# Side-chain replacements in a nanobody against a GIY-YIG nuclease family protein

The target was a GIY-YIG nuclease family protein from the PVC group, possibly a single domain of it: MARVSLSESISASDPRPAAYALLSASRQYIYKGACRNLKERLRDHQAGRCPKTRHRRPLELLHFEYCRDYSEALKMETFLKSGQGRKMLKSLLSE

The starting binder was a 113-residue nanobody, numbered sequentially along the chain: DVQLVESGGGLVQPGGSLRLSCAASESIDSISSIAWYRQGPGEQRELVAVITSTGFTHYADSVKGRFTISRDNAKNMVYLLMSNLRPEDTAVYYCNRLAGDPWGQGTQVTVSS

In silico complex, binder last:
């Protein structure tokens, strides 16, 4: 997978509910989250406004799923945090 | 709302092949990942294969190299081509949006000599 800056991901993203995964520069840490507005949430991460990822920047958008609403995004986030979700996310790193 | 209906299951001998189909009632959201799951008797439903909106595929270790997931957007179909089937692949197979609800009826695959 070609490396894409978080700025490029923000530009390409929609202001929609989503679940997502962010990869740290070290490639040792994958943050999983859910949001009501993906574009704005990614801006928050880039700006260091999210404590859990502030010290892991620069970040890369590894994966996302747009959802119909925030409730669906929370369910998807739970999947991404599960063992099966983690395995899927790690397979994306191999690409 | 998109409904997903599984078909293509059956009885097959070990080493055989089957192609499962997942038919959508309307256009599949191109940004949604679609997955096949399976559930054996008395077991939890497990993820088998995923195809993402960008076309990336992921497989459970137990099926990697034997199963192929694909999508045909013109027909609103997702497929699971299963090759070199083993008795342990016996299960009810379900397709769904990744982490989606509700589940369909599934399609039974039985691999028996």
């Amino acid at each position: 997978m070609a490396r894409v800056s978080l700025s490029e991901s923000i530009s390409a993203s929609d202001p929609r509910p989503a679940a997502y995964a962010l990869l740290s520069a070290s490639r040792q840490y994958i943050y999983k989250g859910a949001c009501r507005n993906l574009k704005e949430r990614l801006r928050d991460h880039q700006a260091g406004r999210c404590p859990k990822t502030r010290h892991r920047r620069p970040l890369e958008l590894l994966h996302f799923e747009y959802c119909r609403d925030y409730s669906e995004a929370l369910k998807m986030e739970t999947f991404l945090k599960s063992g099966q979700g983690r395995k899927m996310l790690k397979s994306l790193l191999s690409e | 709302d998109v409904q997903l209906v599984e078909s293509g299951g059956g009885l097959v001998q070990p080493g055989g092949s089957l192609r499962l189909s997942c038919a959508a009632s309307e256009s599949i959201d191109s940004i949604s990942s679609i997955a096949w799951y399976r559930q054996g008797p008395g077991e939890q439903r497990e993820l088998v294969a995923v195809i993402t909106s960008t076309g990336f595929t992921h497989y459970a270790d137990s099926v990697k190299g034997r199963f192929t997931i694909s999508r045909d957007n013109a027909k609103n179909m997702v497929y699971l081509l299963m090759s070199n089937l083993r008795p342990e692949d016996t299960a009810v197979y379900y397709c769904n949006r990744l982490a989606g609800d509700p589940w369909g009826q599934g399609t039974q695959v039985t691999v028996s000599s």

The site comprised a strand, His63 to Tyr66, the loop residue Arg68, and a helical surface from Glu72 to Leu92. Every structure was computed, and whether a replacement strengthened, weakened or maintained binding was likewise decided by calculation, not measurement.

At the start, the binder's CDR1 hydrogen-bonded to target Glu65 through Ser33. In CDR2, Val50 and His58 lay against target Met88, and Phe56 against Ser91, Leu92 and Glu95. In CDR3, Leu98 and Ala99 met target Met76 and Phe79. Salt bridges linked binder Asp1, Arg97 and Asp101 to target Arg68, Glu72 and Lys75, respectively. Each variant was made from the running best, initially this design, and compared with it.

## Ser33→Ile

Predicted affinity fell sharply with Ser33→Ile in CDR1. Serine had made side-chain and backbone hydrogen bonds with target Glu65, whereas the variant could not be placed reliably on the target. Isoleucine is larger and has no hydroxyl, so it probably suited neither the space nor the neighbouring carboxylate.

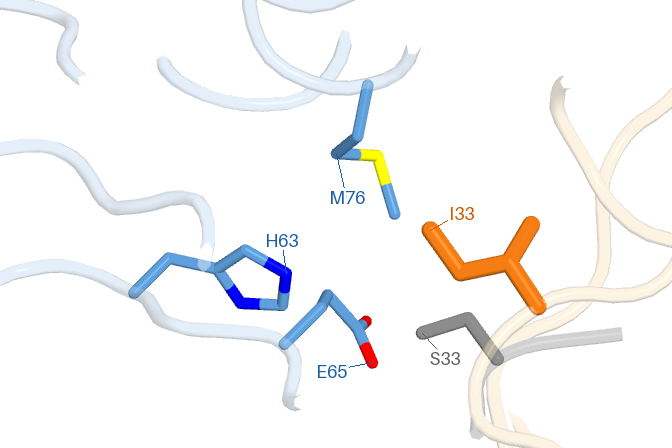
Ser33→Ile near His63, Glu65 and Met76, with the old side chain gray, the new one orange and target residues blue. Only one of the repeated predictions is pictured each time, with dashes for its possible hydrogen bonds; some don't hold up in repeat predictions, and the text doesn't count them.

## Ile31→Ser

Ile31→Ser, also in CDR1, left predicted affinity essentially unchanged. Isoleucine had no persistent partner, and serine only grazed target Glu65 and Tyr66. A new salt bridge between binder Asp29 and target Arg16 brought no evident benefit, and the starting design remained the running best.

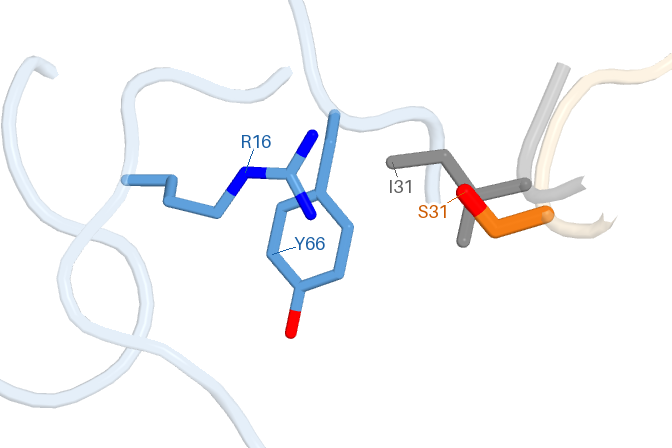
Ile31→Ser beside target Arg16 and Tyr66.

## Ile31→Glu and Arg97→Tyr

With Ile31→Glu in CDR1 and Arg97→Tyr in CDR3, predicted affinity held steady. Glu31 rested against target Tyr66 but approached the similarly charged Asp14. Tyr97 made no lasting contact, giving up arginine's salt bridge to target Glu72 while removing its unfavourable proximity to Arg68. Gains and losses may have cancelled. Neither replacement was kept.

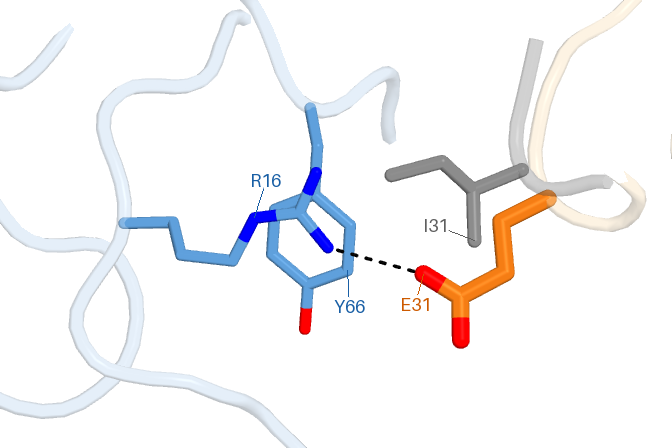
Ile31→Glu with target Arg16 and Tyr66.

## Phe56→His, His58→Tyr and Asp101→Glu

Predicted affinity rose when Phe56→His and His58→Tyr in CDR2 were combined with Asp101→Glu in CDR3. His56 retained packing against target Leu92 and Glu95, though not Ser91. Tyr58 stayed on Met88 and reached Lys87, but lacked histidine's hydrogen bond to Ser91. Glu101 did not maintain the salt bridge to Lys75.

A more polar ring at 56 may have suited the partly polar end of the target, but no single replacement could be credited. All three entered the running best.

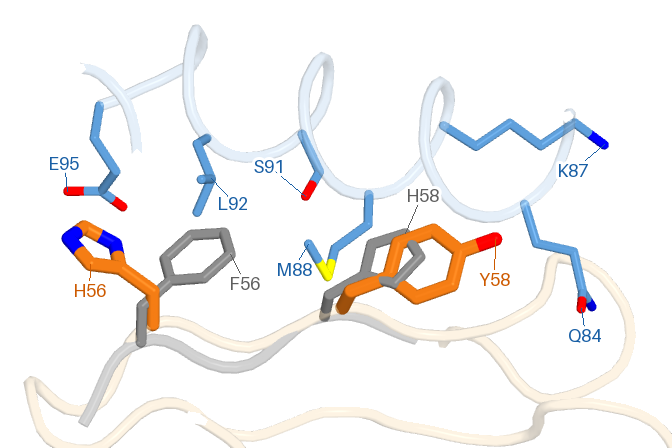
Phe56→His and His58→Tyr near target Lys87, Met88, Ser91, Leu92 and Glu95.

## Tyr58→His and Arg97→Leu

Pairing Tyr58→His in CDR2 with Arg97→Leu in CDR3 decreased predicted affinity. His58 kept the contacts with target Lys87 and Met88 and hydrogen-bonded to Ser91, while Leu97 found no stable partner. Elsewhere, binder Glu26 formed a salt bridge with target Arg68, and binder Leu47 a backbone hydrogen bond with Gln84.

Losing the bridge to Glu72 may have contributed, although the Tyr97 variant had lost it without a net penalty. The pair was discarded.

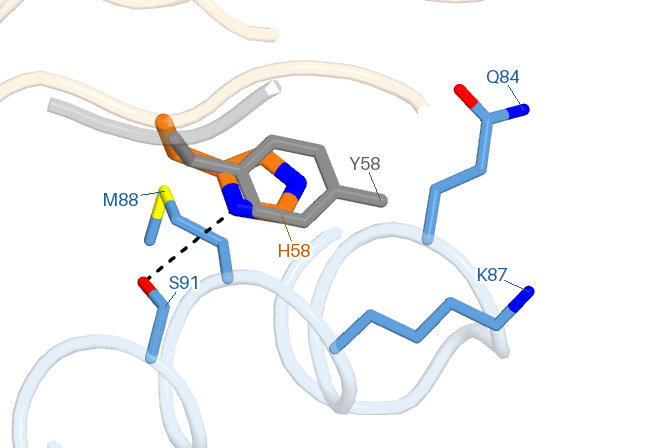
Tyr58→His among target Gln84, Lys87, Met88 and Ser91.

## Thr52→Leu and Leu98→Phe

A large fall in predicted affinity followed Thr52→Leu in CDR2 and Leu98→Phe in CDR3. Thr52 had merely brushed target His63, whereas Leu52 packed against His63, Met88 and Leu92. Phe98 kept leucine's partners, Met76, Phe79 and Met88. Binder Glu101 gained a salt bridge to target Lys75, and binder Ala99 lost touch with Phe79.

These contacts did not explain so large a fall, though two bigger side chains around Met88 may have caused crowding. Neither was retained.

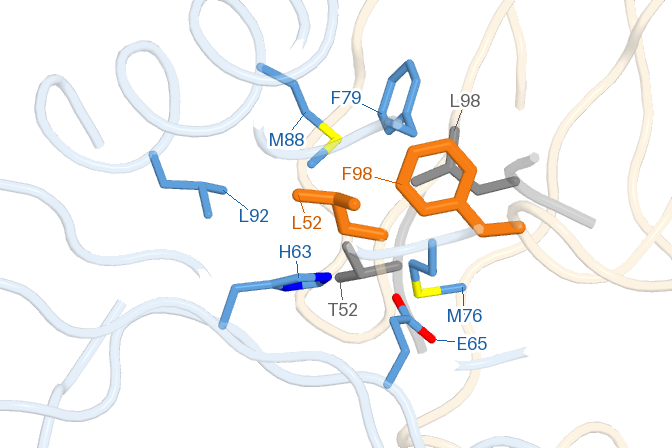
Thr52→Leu and Leu98→Phe with target His63, Met76, Phe79, Met88 and Leu92.

## Ser32→Asn and Thr57→Ser

Ser32→Asn in CDR1, together with Thr57→Ser in CDR2, increased predicted affinity. Asn32 preserved serine's packing on target Glu65 and added a hydrogen bond to the backbone of Phe64. Thr57 had only skimmed target Ser91, and Ser57 made no consistent contact.

Asparagine's longer amide side chain is well suited to reaching a strand's backbone. That bond offered a plausible explanation, although the replacements were not tested separately. Both joined the running best.

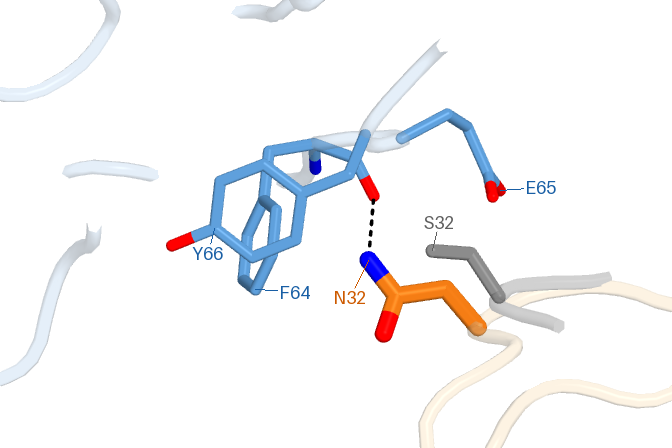
Ser32→Asn along target Phe64, Glu65 and Tyr66.

## Ser33→Asn, Leu98→Ile and Glu101→Asp

Predicted affinity fell steeply for Ser33→Asn in CDR1 with Leu98→Ile and Glu101→Asp in CDR3. No dependable binding arrangement emerged. Asparagine might have disturbed serine's close fit to target Glu65, and isoleucine's earlier branch might have fitted poorly against Met76, Phe79 and Met88. Glu101 had been only marginally in contact with target Arg68 and Lys75. The variant was set aside.

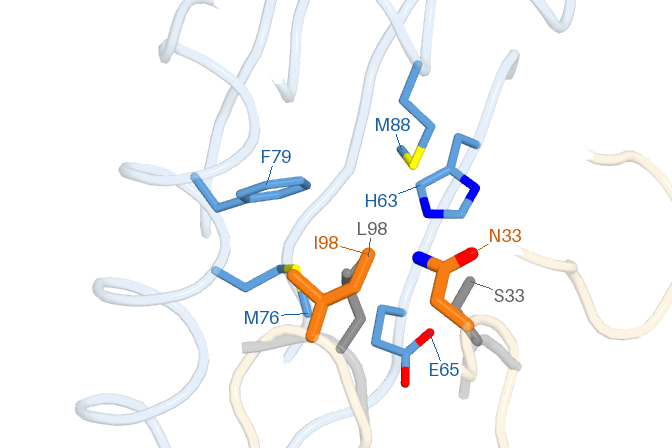
Ser33→Asn and Leu98→Ile near target His63, Glu65, Met76, Phe79 and Met88.

## Ser33→Arg, Val50→Tyr and Tyr58→Trp

Combining Ser33→Arg in CDR1 with Val50→Tyr and Tyr58→Trp in CDR2 greatly decreased predicted affinity. The complex was too uncertain for new contacts to be read. Arginine could in principle pair with target Glu65, but is much longer than the serine that had bonded there. Larger rings also replaced two side chains resting on target Met88. Excess bulk was a plausible cause, and nothing was carried forward.

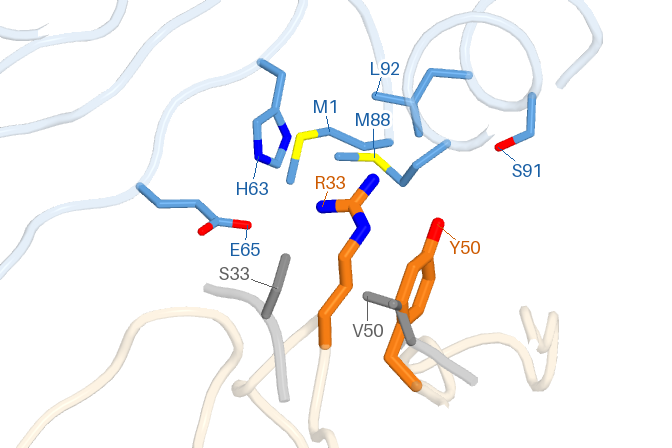
Ser33→Arg and Val50→Tyr near target His63, Glu65, Met88, Ser91 and Leu92.

## Tyr58→His

On its own, Tyr58→His in CDR2 made little difference to predicted affinity. Histidine kept tyrosine's packing on target Lys87 and Met88 and added Ser91. Binder Ser33 and Leu47 gained hydrogen bonds to target His63 and Gln84, respectively, while binder Leu98 lost contact with Met88.

Either ring apparently served here, which suggested that Arg97→Leu had driven the fall in the earlier pairing. Tyr58 stayed in the running best.

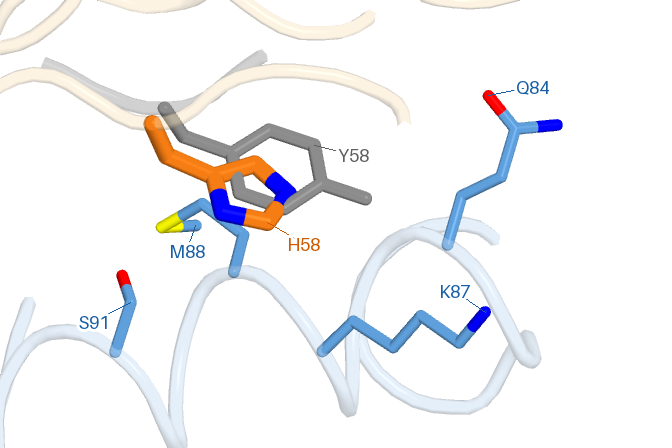
Tyr58→His beside target Gln84, Lys87, Met88 and Ser91.

## Thr54→Leu, His56→Phe and Glu101→Gly

Thr54→Leu and His56→Phe in CDR2, with Glu101→Gly in CDR3, produced a large decrease in predicted affinity and no trustworthy model of the complex. In the running best, His56 had hydrogen-bonded to target Ser91 and Glu95, which phenylalanine's ring cannot do. Yet the starting design had accommodated Phe56. Thr54 and Glu101 had little or no target contact, but replacing them could have altered the loops, particularly with flexible glycine. The cause remained unresolved, and all three were dropped.

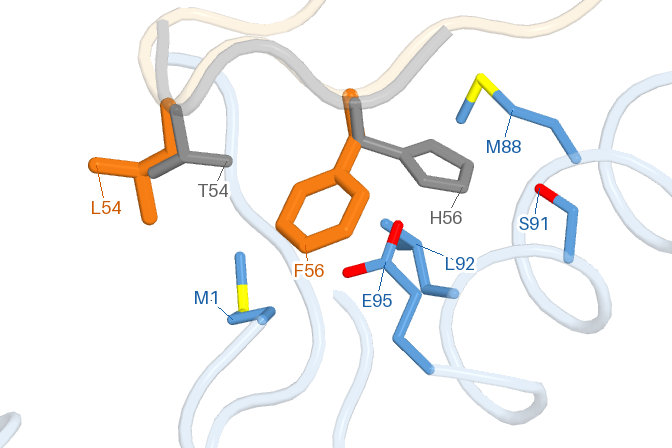
Thr54→Leu and His56→Phe, laid onto the earlier design's pose, near target Met1, Ser91, Leu92 and Glu95.

## Ser33→Asp, Leu98→Glu and Pro102→Leu

Predicted affinity dropped heavily with Ser33→Asp in CDR1 plus Leu98→Glu and Pro102→Leu in CDR3. The variant's position on the target was uncertain. In the earlier arrangement, Asp33 would face the like charge of target Glu65, and Glu98 would bring a carboxylate into the nonpolar patch of Met76, Phe79 and Met88. Pro102 had no regular partner but may have shaped the loop. The running best was unchanged.

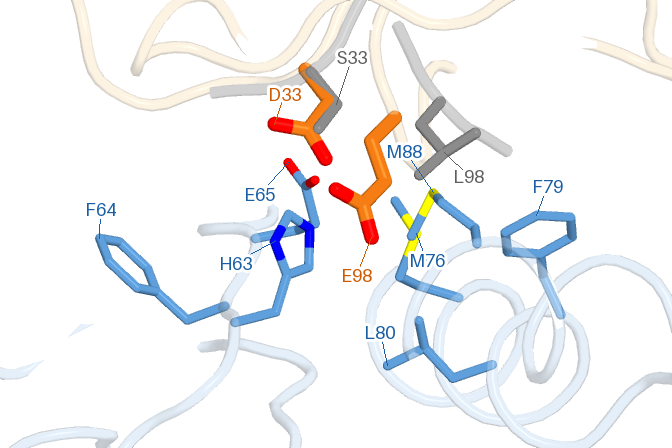
Ser33→Asp and Leu98→Glu, superimposed on the earlier design's pose, near target Glu65, Met76, Phe79 and Met88.

## Val50→Phe

The single CDR2 replacement Val50→Phe caused predicted affinity to fall substantially. Valine had touched target Met88, and phenylalanine reached Phe79 as well, but binder Leu98 lost its own contact with Met88. The ring probably intruded on neighbouring packing, so a hydrophobic surface did not necessarily have room for more hydrophobic bulk. Val50 was retained.

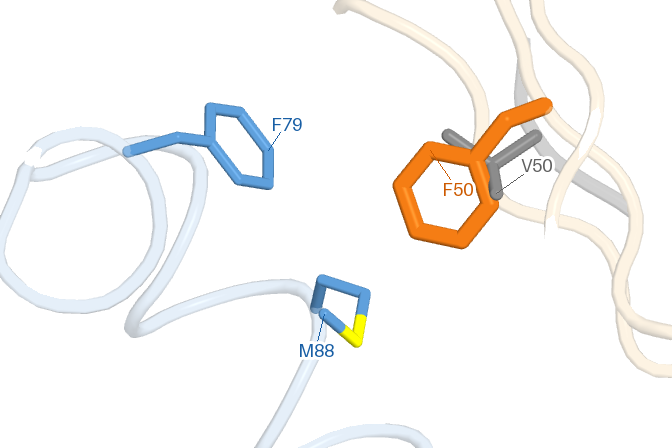
Val50→Phe against target Phe79 and Met88.

## Asn32→Tyr, Val50→Pro and Tyr58→Leu

For Asn32→Tyr in CDR1 with Val50→Pro and Tyr58→Leu in CDR2, predicted affinity decreased greatly. Tyr32 lost the hydrogen bond to target Phe64 and only glanced off Glu65 and Tyr66, although binder Ile31 now packed on Tyr66. Pro50 no longer held Met88, whereas Leu58 kept both Lys87 and Met88. The losses at 32 and 50 were the likelier causes, and proline may also have distorted the binder's backbone. None was adopted.

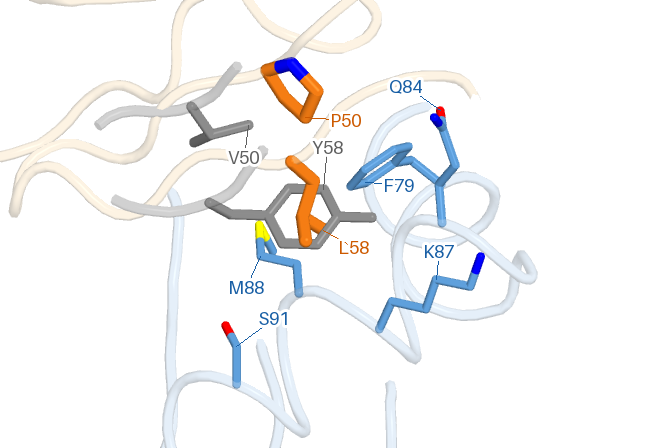
Val50→Pro and Tyr58→Leu near target Phe79, Lys87, Met88 and Ser91.

## Ala99→Tyr

Predicted affinity increased with Ala99→Tyr in CDR3. Alanine had touched target Met76, and tyrosine extended that contact to Lys75. An aromatic ring can lie along lysine's hydrocarbon chain, and here there was apparently room for one. Binder Asp1 also gained packing on target Arg68, while binder Ser33 and Leu47 added hydrogen bonds to His63 and Gln84. This variant became the running best.

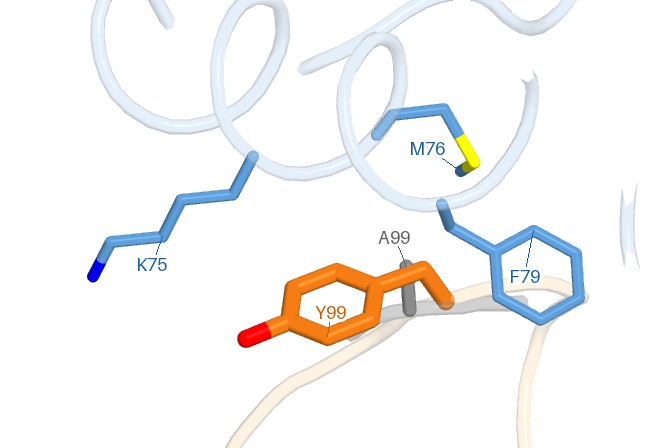
Ala99→Tyr beside target Lys75, Met76 and Phe79.

## Asn32→Arg and Ser33→Asp

With Asn32→Arg and Ser33→Asp in CDR1, predicted affinity fell a long way. Arg32 kept the hydrogen bond to the backbone of target Phe64 and packed against that residue instead of Glu65. Asp33 still bonded to His63, but exchanged serine's hydrogen bonds with Glu65 for a close approach of like charges, the likeliest source of the fall. Binder Asp1 and Leu98 also lost packing on target Arg68 and Glu65, respectively. The pair was rejected.

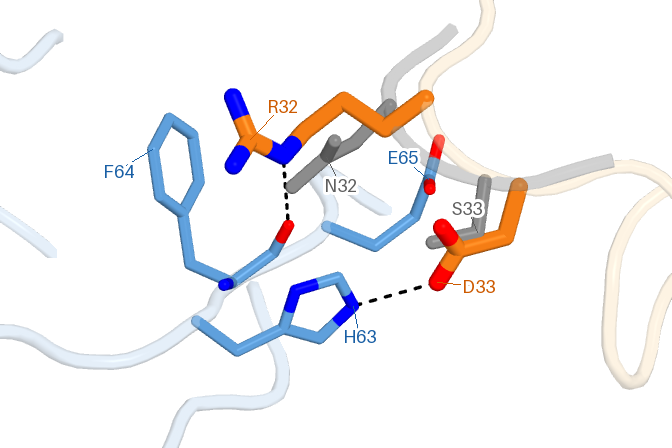
Asn32→Arg and Ser33→Asp along target His63, Phe64 and Glu65.

## The final design

The overall best carried Ser32→Asn, Phe56→His, Thr57→Ser, His58→Tyr, Ala99→Tyr and Asp101→Glu. Its predicted affinity was far above that of the starting design, and its interface was modelled with confidence.

Its sequence was: DVQLVESGGGLVQPGGSLRLSCAASESIDSINSIAWYRQGPGEQRELVAVITSTGHSYYADSVKGRFTISRDNAKNMVYLLMSNLRPEDTAVYYCNRLYGEPWGQGTQVTVSS

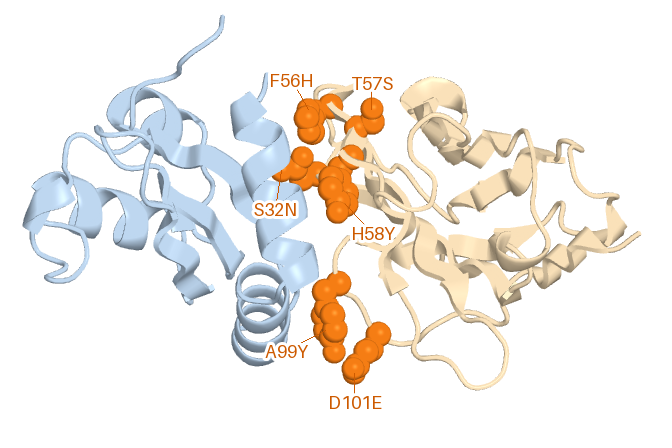
The whole final complex, with the target pale blue, the binder pale orange and side chains that differ from the start as orange spheres.

## What the target wants from a binder

Along the target strand, the predictions favoured short hydrogen-bonding side chains: Ser33 for His63 and Glu65, and Asn32 for the Phe64 backbone. Every variant that replaced Ser33 fell sharply in predicted affinity, although only isoleucine was tested alone.

On the nonpolar patch of target Met76, Phe79 and Met88, they favoured modest aliphatic side chains, binder Val50 and Leu98. Rings suited its margins: Tyr99 against Lys75 and Met76, tyrosine or histidine at 58 against Lys87 and Met88, and His56 against Ser91 and Leu92.

Around this core, binder Leu47 met target Gln84, and Asp1, Arg97 and Glu101 formed salt bridges with Arg68, Glu72 and Lys75. The evidence for needing these bridges was weaker, and position 31 appeared permissive.

The predictions argued against a large ring at 50 and, less cleanly, against bulk or negative charge at 33 and departures from leucine at 98. They favoured preserving the central fit while extending contact at its edge.